# Mutational analysis of an antibody Fv against an archaeal adenosylmethionine decarboxylase

## Sequences and binding site

The target was an adenosylmethionine decarboxylase from Archaea, an enzyme of polyamine synthesis; the sequence used may be one domain of it.

Target: MNGQHFILDAVCGTEERAKLDDEKLMQKVLSELPDVIKMNKLAAPFIVRGAEHNPGLTGVAIIETSNIVLHTFTETGKFSLDIFSVRQIDEEKVLEYMREKFNFKILRRNMFERL

Starting antibody Fv, heavy and light variable domains: VH: EVQLQESGPSLVKPSQTLSLTCSVTGDSISSDLDSWIRKFPGNKLEYMGYILDEDSINYHPSLKSRISITRDTSKNQYYLQLNSVTTEDTATYYCARDLLEYWGQGTSVTVSS VL: DIVLTQSPATLSVTPGDSVSLSCRASQSVFTELHWYQQKSHESPRLLIKYTTQSVSGIPSRFSGSGSGTDFTLSINSVETEDFGMYFCQQDDAESSTFGGGTKLEIK

Predicted complex (target, then binder):
Amino acid sequence: MNGQHFILDAVCGTEERAKLDDEKLMQKVLSELPDVIKMNKLAAPFIVRGAEHNPGLTGVAIIETSNIVLHTFTETGKFSLDIFSVRQIDEEKVLEYMREKFNFKILRRNMFERL
Amino acid sequence: EVQLQESGPSLVKPSQTLSLTCSVTGDSISSDLDSWIRKFPGNKLEYMGYILDEDSINYHPSLKSRISITRDTSKNQYYLQLNSVTTEDTATYYCARDLLEYWGQGTSVTVSS
Amino acid sequence: DIVLTQSPATLSVTPGDSVSLSCRASQSVFTELHWYQQKSHESPRLLIKYTTQSVSGIPSRFSGSGSGTDFTLSINSVETEDFGMYFCQQDDAESSTFGGGTKLEIK
Repeated sequence: MNGQHFILDAVCGTEERAKLDDEKLMQKVLSELPDVIKMNKLAAPFIVRGAEHNPGLTGVAIIETSNIVLHTFTETGKFSLDIFSVRQIDEEKVLEYMREKFNFKILRRNMFERL
Repeated sequence: EVQLQESGPSLVKPSQTLSLTCSVTGDSISSDLDSWIRKFPGNKLEYMGYILDEDSINYHPSLKSRISITRDTSKNQYYLQLNSVTTEDTATYYCARDLLEYWGQGTSVTVSS
Repeated sequence: DIVLTQSPATLSVTPGDSVSLSCRASQSVFTELHWYQQKSHESPRLLIKYTTQSVSGIPSRFSGSGSGTDFTLSINSVETEDFGMYFCQQDDAESSTFGGGTKLEIK
């Protein structure tokens, strides 16, 4: 069984941009996304705030043999989501989940085979 | 409340460049998705392209060789340039922003000799 | 390019009728499909975003459904102000396209 890597780059509408700076929301997203892709968490999400010149958040979910990274750019309203899994990723469920949390336009999405 | 208004010529001759301006009030245009859309006679809509920031500009593939979308944040305006127009470019041109929730009133452009 | 085919081209109804407008995509666009209304001499107006999501200020009689390649805009109990053109738009990734439109007119 081959793993996958899902990439999502997106931009949020102006009224949604405060969400991209919300640490509690990022923690919730990174805590819940492992369930969406049916993987077990190994630790609480690790979230770091960016430098003053490049504001935003970066968060990592460390999951069994896999990971999820979410990076937000609060000045431009963009976010980048990376999911590496040793299993198949249900892209539609991931998009459905992200749509529930954010109003966004997709700039790019890709699914790559890994391993 | 964001408001958009298109301005520019209503008549352009074939082979010339069509230049349109979108003036935005009620918000700053930096760091927002700013789009141009046109409607042809016969009610066909075409998404021409957008500018989001200096690294994120996207054009419809059929227009890529002759379209330019730019902005001037000091004037709170963004622009469409369409080179080498033909009669097939006759359309109503709209500016739109914030994921196409806000639209200008549209400006009718005729390309004719 | 993803082609969106709207049907029917024209739909004639009496106020009070419920109607469905179809939009079919040439390949999957997931849920990245939006619906617009355009009345004569007006700009397009966003009605439904991302297949099913309501838009502030839009009457609840408008609803959307579908996924992948087949999408529907439903109008429950059409009112006289609802007559006009309806367009679907796919906004998946690199290139956005619009459907050819459906004209909703009084019977």

Residues are numbered sequentially along each chain shown, not by an antibody numbering scheme. All structures were modelled, and whether a mutation strengthened, weakened or preserved binding was likewise computed, not measured.

The site on the target combined strand residues (Val11, Lys78, Phe104 to Leu107, Arg109), a helix bearing Glu91, Glu92, Leu95 and Arg99, and loop residues such as Gly13 and Thr14. It therefore offered basic, acidic and nonpolar surface side by side. In the starting model, heavy-chain Leu33, Tyr50 and Leu99 packed on target Lys105, while heavy-chain Asp53 paired with target Lys78. Light-chain Phe30 lay against the helix, and light-chain Glu32, Asp91 and Asp92 formed salt bridges with target Arg99, Lys105 and Arg109. Each design below was compared with the parent sequence, meaning the best design up to that point.

## Light-chain CDR3 and the heavy-chain loops facing it

The first design carried light D92L, in CDR-L3. Its computed binding outlook was likely positive, and it became the parent sequence. Asp92 had formed a salt bridge with target Arg109; Leu92 packed on that arginine instead. Heavy-chain Asp98 and Leu99 also gained packing on target Thr14 and Asn103, while light-chain Glu32 and Asp91 lost packing on Ile106 and Lys105. Leucine, being uncharged, may have avoided the cost of stripping water from an aspartate.

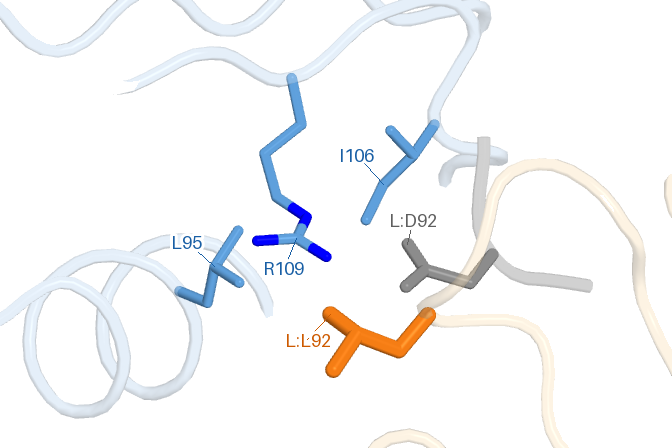
Light D92L near target Leu95, Ile106 and Arg109, with the old side chain in gray, the new one in orange and the target residues in blue. Dashes in these pictures mark polar contacts in a single prediction; the discussion ignores those that don't recur across predictions.

Heavy Y102H, in CDR-H3, was predicted to be neutral for binding, and the parent sequence stayed as it was. Tyr102 had only grazed target Glu15, and His102 made no lasting contact with the target. With so little contact at stake, a small effect was unsurprising.

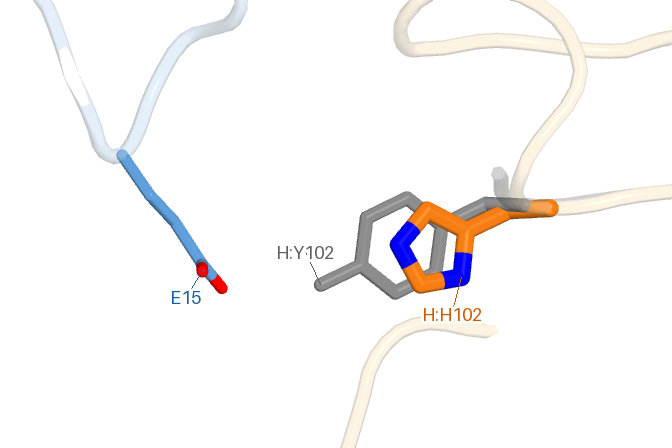
Heavy Y102H beside target Glu15.

The next design combined heavy Y50R/L99R with light F30P/L92Y. With these four mutations, the antibody was predicted to bind the target far less tightly, and the parent sequence was kept. Heavy-chain Tyr50 had packed on Lys105 and Leu107, and Leu99 on Gly13, Asn103, Phe104 and Lys105. Light-chain Phe30 had covered Glu91, Glu92 and Leu95, and Leu92 had covered Arg109. The model of the variant was too uncertain for its new contacts to be read. Two arginines brought close to Lys105 may have been repelled by its like charge, but the four effects could not be separated.

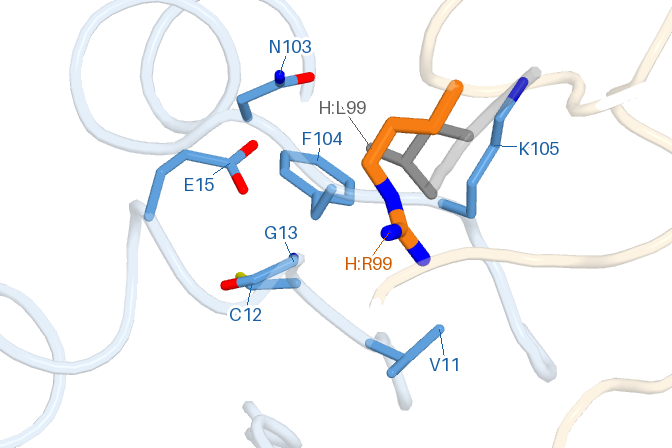
Heavy L99R among target Val11, Cys12, Gly13, Glu15, Asn103, Phe104 and Lys105.

Heavy L33I/D53E was then joined with light D91Q/L92Y. The computed outlook was strongly negative, and the parent sequence was retained. In the parent, heavy-chain Leu33 packed on Lys105 and Asp53 formed a salt bridge with Lys78, while light-chain Asp91 paired with Lys105 and Leu92 packed on Arg109. Once more, the variant's binding pose could not be trusted in detail. Neutral Gln91 could not have kept the charge pairing with Lys105, a possible contribution, though no single mutation could be held responsible.

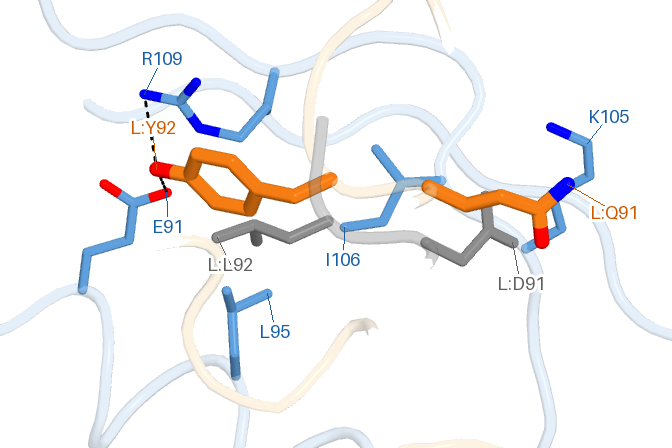
Light L92Y and D91Q near target Glu91, Leu95, Lys105, Ile106 and Arg109.

## Light-chain CDR1 and CDR2, and the heavy-chain grip on the strands

Light Q53E/L92W paired a CDR-L2 mutation with one in CDR-L3. The predicted effect was neutral for binding, so the parent sequence did not change. Gln53 had made only slight contact with Arg99, whereas Glu53 hydrogen-bonded to Asn103. Trp92 kept the packing on Arg109 and extended it to Leu95 and Ile106. Light-chain Phe30 gained Glu96 but lost Glu91, and Asp91 regained packing on Lys105. Heavy-chain Leu99, however, lost its packing on Asn103 and Phe104. The larger aromatic surface of tryptophan may have been offset by those losses.

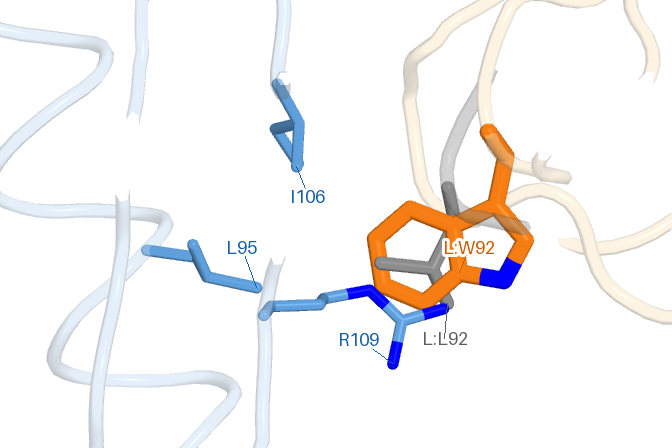
Light L92W near target Leu95, Ile106 and Arg109.

Light F30K changed a CDR-L1 residue lying against the target helix. With it, the antibody was predicted to bind the target less tightly, and the mutation was not carried forward. Phe30 had packed on Glu91, Glu92 and Leu95; Lys30 still lay against the two glutamates but lost Leu95, and no salt bridge appeared. Lysine probably made a poorer partner for the nonpolar leucine than an aromatic ring did.

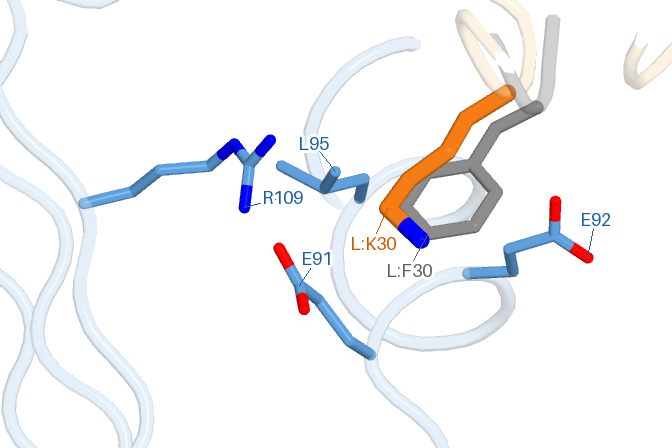
Light F30K near target Glu91, Glu92, Leu95 and Arg109.

Heavy D53S/D98N/L99I was combined with light Q53I. The computed binding outlook was likely negative, and the parent sequence stood. Heavy-chain Ser53 merely grazed Lys78, where Asp53 had formed a salt bridge. Asn98 kept the hydrogen bond to the backbone of Thr14 but lost the other hydrogen bond and the packing there. Ile99 held Phe104 and Lys105 but lost Gly13 and Asn103. Light-chain Ile53 had no lasting contact, and heavy-chain Glu101 came near like-charged Glu15. Uncharged serine could not replace the pairing with Lys78, which may have contributed, but the mutations were not tested apart.

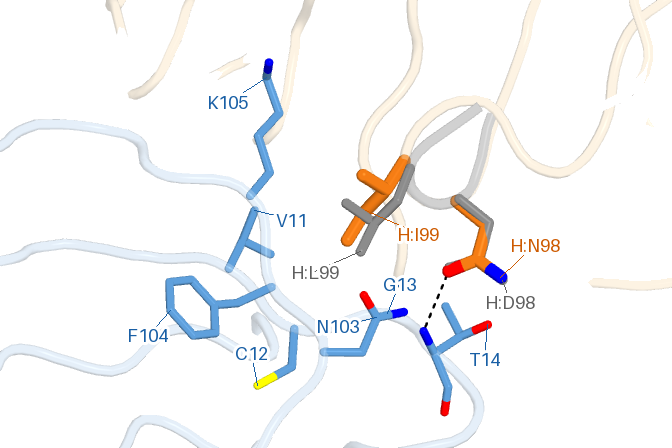
Heavy L99I and D98N among target Val11, Cys12, Gly13, Thr14, Asn103, Phe104 and Lys105.

Heavy L52M/Y102K joined mutations in CDR-H2 and CDR-H3. The effect was predicted to be unfavorable for binding, and the parent sequence was kept. Leu52 had packed on Val11, Lys78 and Leu107; Met52 kept the first two and lost Leu107. Lys102 lost the faint contact with Glu15 and, despite its opposite charge, formed no salt bridge. The reduced nonpolar contact at Leu107 may have mattered, but the pair left the cause open.

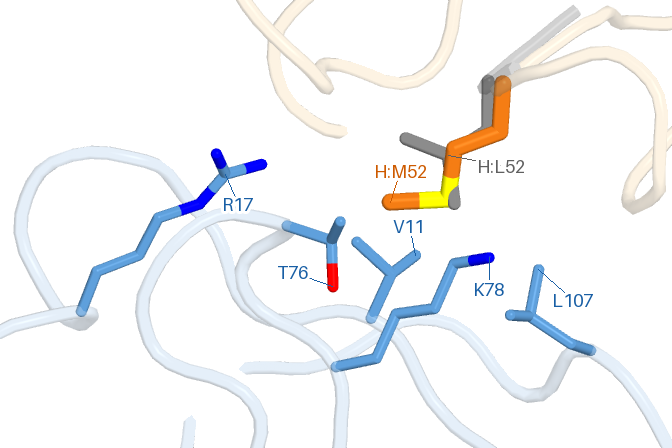
Heavy L52M near target Val11, Arg17, Thr76, Lys78 and Leu107.

## Heavy-chain CDR1 and its surroundings

Heavy D32V altered a CDR-H1 residue beside target Thr14 and Arg17. With this mutation, the antibody was predicted to bind the target more tightly, and the design became the parent sequence. Asp32 had packed on Thr14 and formed a salt bridge with Arg17. Val32 gave up the salt bridge but kept the packing, and heavy-chain Ile29 added its own contact with Thr14. A nonpolar side chain may have settled here more cheaply than a charged one.

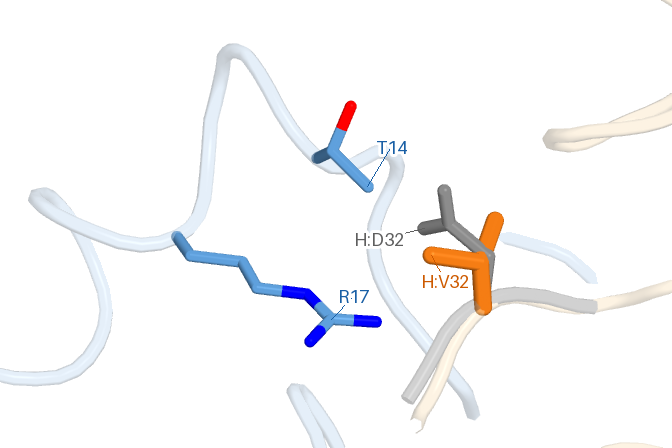
Heavy D32V near target Thr14 and Arg17.

Light T52S, in CDR-L2, had a computed binding outlook that was likely neutral, and the parent sequence was unchanged. Neither Thr52 nor Ser52 made lasting contact with the target. The two side chains are also similar, both small and polar, which fits the lack of effect.

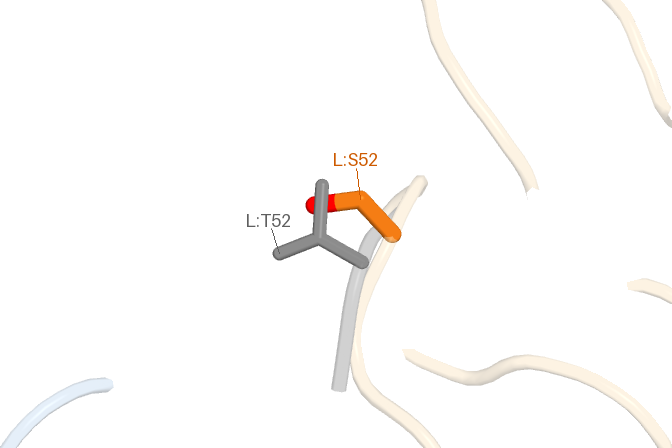
Light T52S, with no target residue close enough to be drawn.

Heavy S31T/L33Q replaced two CDR-H1 residues. The predicted effect was strongly unfavorable for binding, and neither mutation was carried forward. Thr31 kept its backbone hydrogen bond to Arg17 but lost the packing on Thr76. Gln33 still packed on Lys105, as Leu33 had. Elsewhere, heavy-chain Ile29 and Asp98 lost packing on Thr14, and Leu99 lost Asn103, while light-chain Glu32 gained Ile106. Polar glutamine may have been a poor substitute for leucine, but the contacts did not fully explain so large a drop.

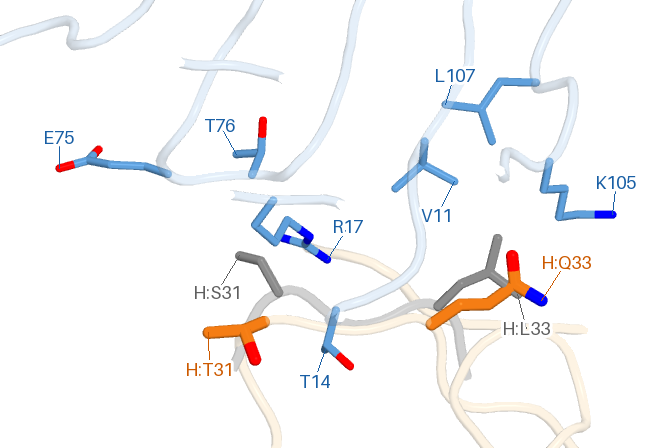
Heavy S31T and L33Q among target Val11, Thr14, Arg17, Glu75, Thr76, Lys105 and Leu107.

With heavy Y102V, in CDR-H3, the antibody was predicted to bind the target about as tightly as before, and the parent sequence remained. Val102 lost the slight contact Tyr102 had made with Glu15, while neighboring heavy-chain Glu101 gained a hydrogen bond to Asn103. The small loss and the small gain may have balanced.

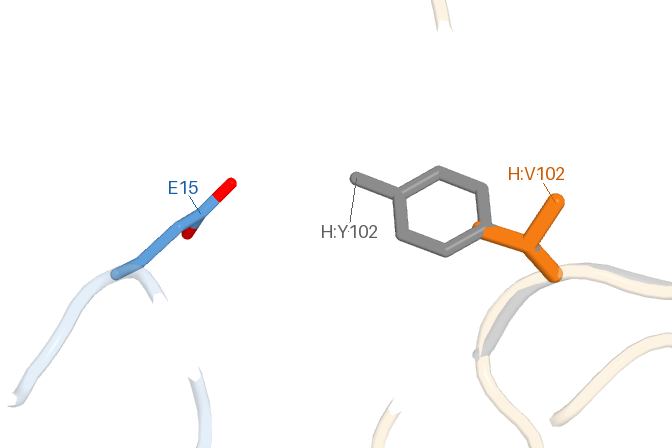
Heavy Y102V beside target Glu15.

Heavy D34L/S56T and light T51A/S95P were introduced together. The computed binding outlook was likely positive, and all four mutations passed into the parent sequence. Only position 56 touched the target directly: Thr56 kept the hydrogen bond Ser56 had made to Lys78 and added packing on Leu107, plausibly through its extra methyl group. The other three positions had no lasting contact before or after. Heavy-chain Ser31 gained a hydrogen bond to the backbone of Glu75, while Ile29 lost Thr14. The benefit could not be assigned to any one mutation.

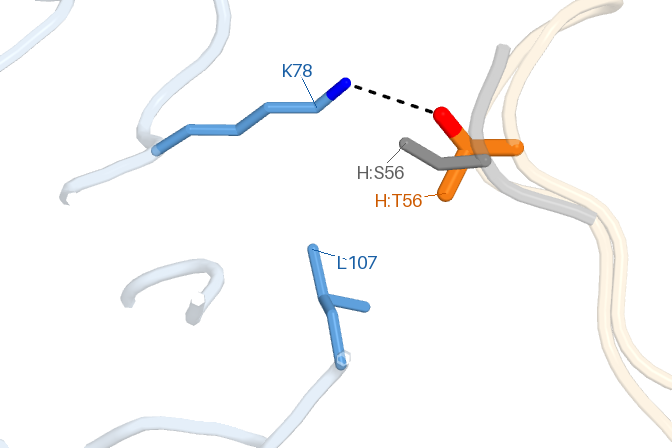
Heavy S56T near target Lys78 and Leu107.

## Light-chain CDR1 and CDR2, and the heavy-chain center

Light T31K/A93Y combined mutations in CDR-L1 and CDR-L3. The predicted effect was favorable for binding, and the design became the parent sequence. Thr31 had made no lasting contact, whereas Lys31 packed on target Glu96 and formed a salt bridge with it. Tyr93 grazed Arg109 much as Ala93 had. Heavy-chain Glu101 also hydrogen-bonded to Asn103. The new pairing of opposite charges was a plausible source of the gain, although the two mutations were not separated.

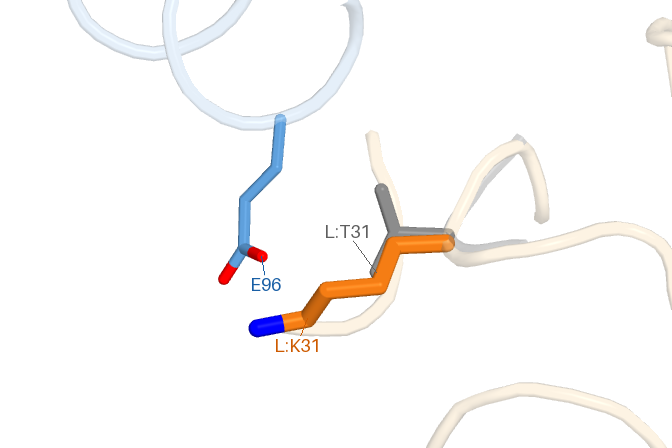
Light T31K beside target Glu96.

Heavy L33H was paired with light Y50K. With both, the antibody was predicted to bind the target far less tightly, and the parent sequence was retained. Heavy-chain Leu33 had packed on Lys105. Light-chain Tyr50 had packed on Arg99, hydrogen-bonded to Arg99 and Asn103, and hydrogen-bonded to the backbone of Phe104. No reliable arrangement of the variant emerged. Lysine so near Arg99 may have introduced repulsion, but the share of each mutation was unknown.

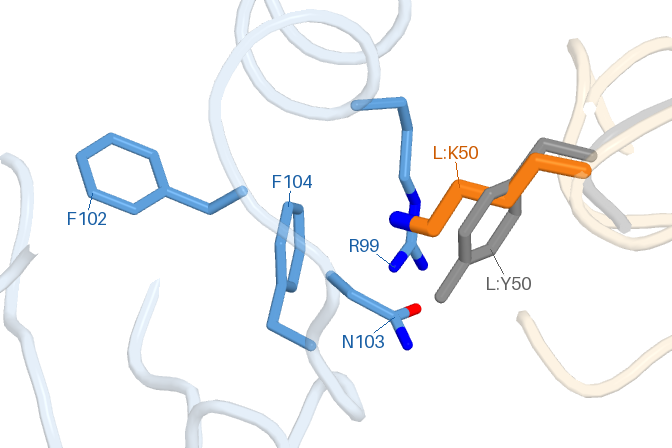
Light Y50K, laid onto the earlier design's pose, near target Arg99, Phe102, Asn103 and Phe104.

Heavy V32N/L33Q/E101A was combined with light Y93Q. The computed binding outlook was strongly negative, and the parent sequence stood. Asn32 exchanged packing on Thr14 for a hydrogen bond to it, and Gln33 only skimmed Lys105. Ala101 lost the hydrogen bond to Asn103, and light-chain Gln93 lost its slight contact with Arg109. Heavy-chain Ser31 also lost Glu75 and Thr76, and Asp53 lost its salt bridge with Lys78. Putting polar side chains where valine and leucine had packed may have loosened this region, though the causes remained entangled.

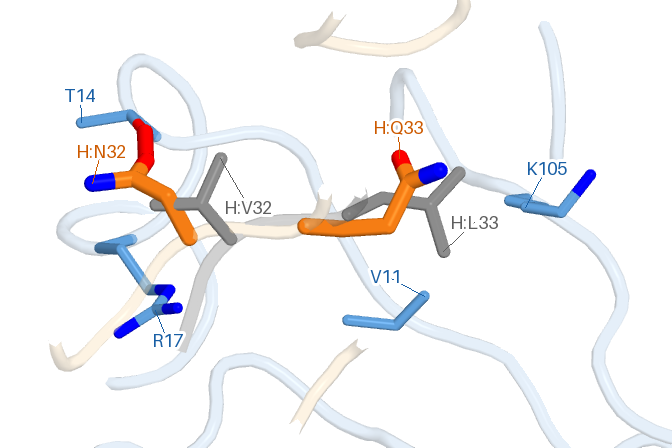
Heavy V32N and L33Q among target Val11, Thr14, Arg17 and Lys105.

Light F30L, in CDR-L1, was predicted to be unfavorable for binding, and it was not adopted. Leu30 packed only on Glu92, whereas Phe30 had also covered Glu91 and Leu95. The hydrogen bond from heavy-chain Thr56 to Lys78 was lost as well. Leucine is nonpolar but smaller than phenylalanine and lacks its ring, which may explain the reduced coverage.

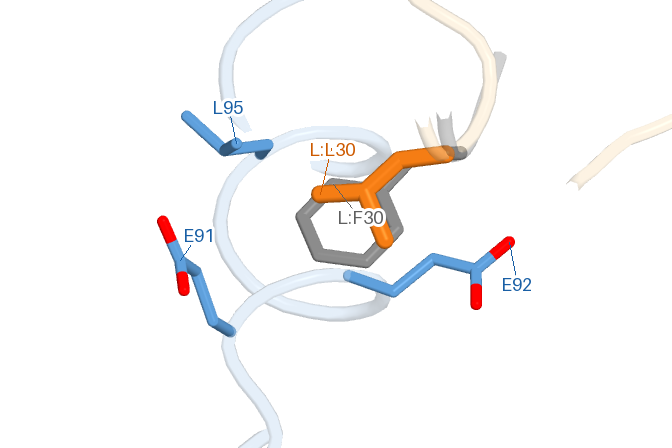
Light F30L near target Glu91, Glu92 and Leu95.

With heavy Y50P, in CDR-H2, the antibody was predicted to bind the target less tightly, and the parent sequence was kept. Pro50 still packed on Lys105 but lost Leu107. Heavy-chain Thr56 lost its hydrogen bond to Lys78, heavy-chain Leu99 its packing on Gly13, and light-chain Asp91 its packing on Lys105. Proline is smaller than tyrosine and not aromatic, so it probably covered less of the strand.

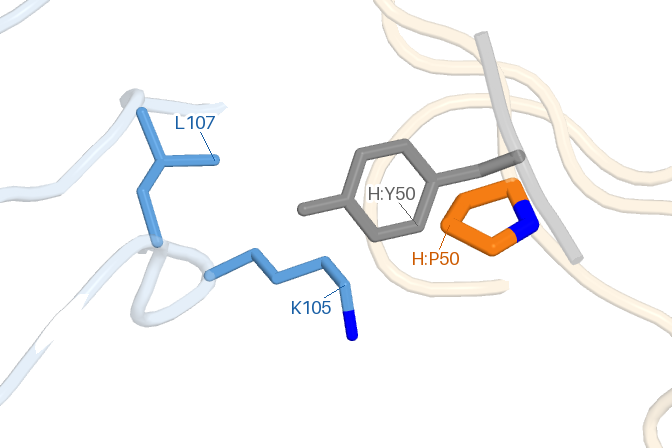
Heavy Y50P near target Lys105 and Leu107.

## The final complex

The best design overall was the one that had introduced light T31K/A93Y. It carried heavy D32V/D34L/S56T and light T31K/T51A/D92L/A93Y/S95P, and was predicted to bind far better than the starting antibody, with a confidently modelled interface.

Final antibody Fv, heavy and light variable domains: VH: EVQLQESGPSLVKPSQTLSLTCSVTGDSISSVLLSWIRKFPGNKLEYMGYILDEDTINYHPSLKSRISITRDTSKNQYYLQLNSVTTEDTATYYCARDLLEYWGQGTSVTVSS VL: DIVLTQSPATLSVTPGDSVSLSCRASQSVFKELHWYQQKSHESPRLLIKYATQSVSGIPSRFSGSGSGTDFTLSINSVETEDFGMYFCQQDLYEPSTFGGGTKLEIK

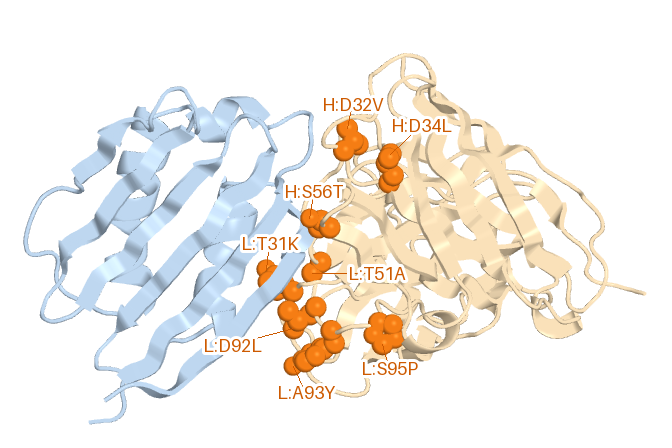
The whole final complex, with the target in pale blue, the binder in pale orange and the side chains that differ from the start as orange spheres.

## What this target wants from a binder

The predictions favored a nonpolar and aromatic center. Heavy-chain Tyr50 suited Lys105 and Leu107, and proline alone weakened the design. Light-chain Phe30 suited the helix around Glu91, Glu92 and Leu95; lysine and leucine each fell short alone, so neither charge nor plain greasiness replaced the ring. Heavy-chain Leu33 was best left in place: isoleucine, glutamine and histidine appeared only in much weaker combinations, which raised suspicion without proving fault.

Charge needed to be placed selectively. Replacing an aspartate with a nonpolar residue helped at light-chain position 92, against Arg109, and at heavy-chain position 32, against Thr14 and Arg17, even though each change cost a salt bridge. Tryptophan at light-chain 92 was tolerated alongside Q53E, while tyrosine there was never tested alone. By contrast, the final model kept heavy-chain Asp53 on Lys78, light-chain Asp91 on Lys105 and light-chain Glu32 on Arg99. A lysine at light-chain 31, facing Glu96, and a threonine at heavy-chain 56, facing Lys78 and Leu107, arrived with favorable combinations and remained promising, not proven.

Heavy-chain Asp98 and Leu99, which held the Thr14 loop and the Phe104 strand, and light-chain Tyr50, which held Arg99, were best conserved, though their replacements were tested only in groups. Heavy-chain position 102 tolerated histidine or valine, and light-chain 52 tolerated serine. The predictions advised most caution with extra positive charge near Lys105 or Arg99, and with polar replacements in the nonpolar part of CDR-H1.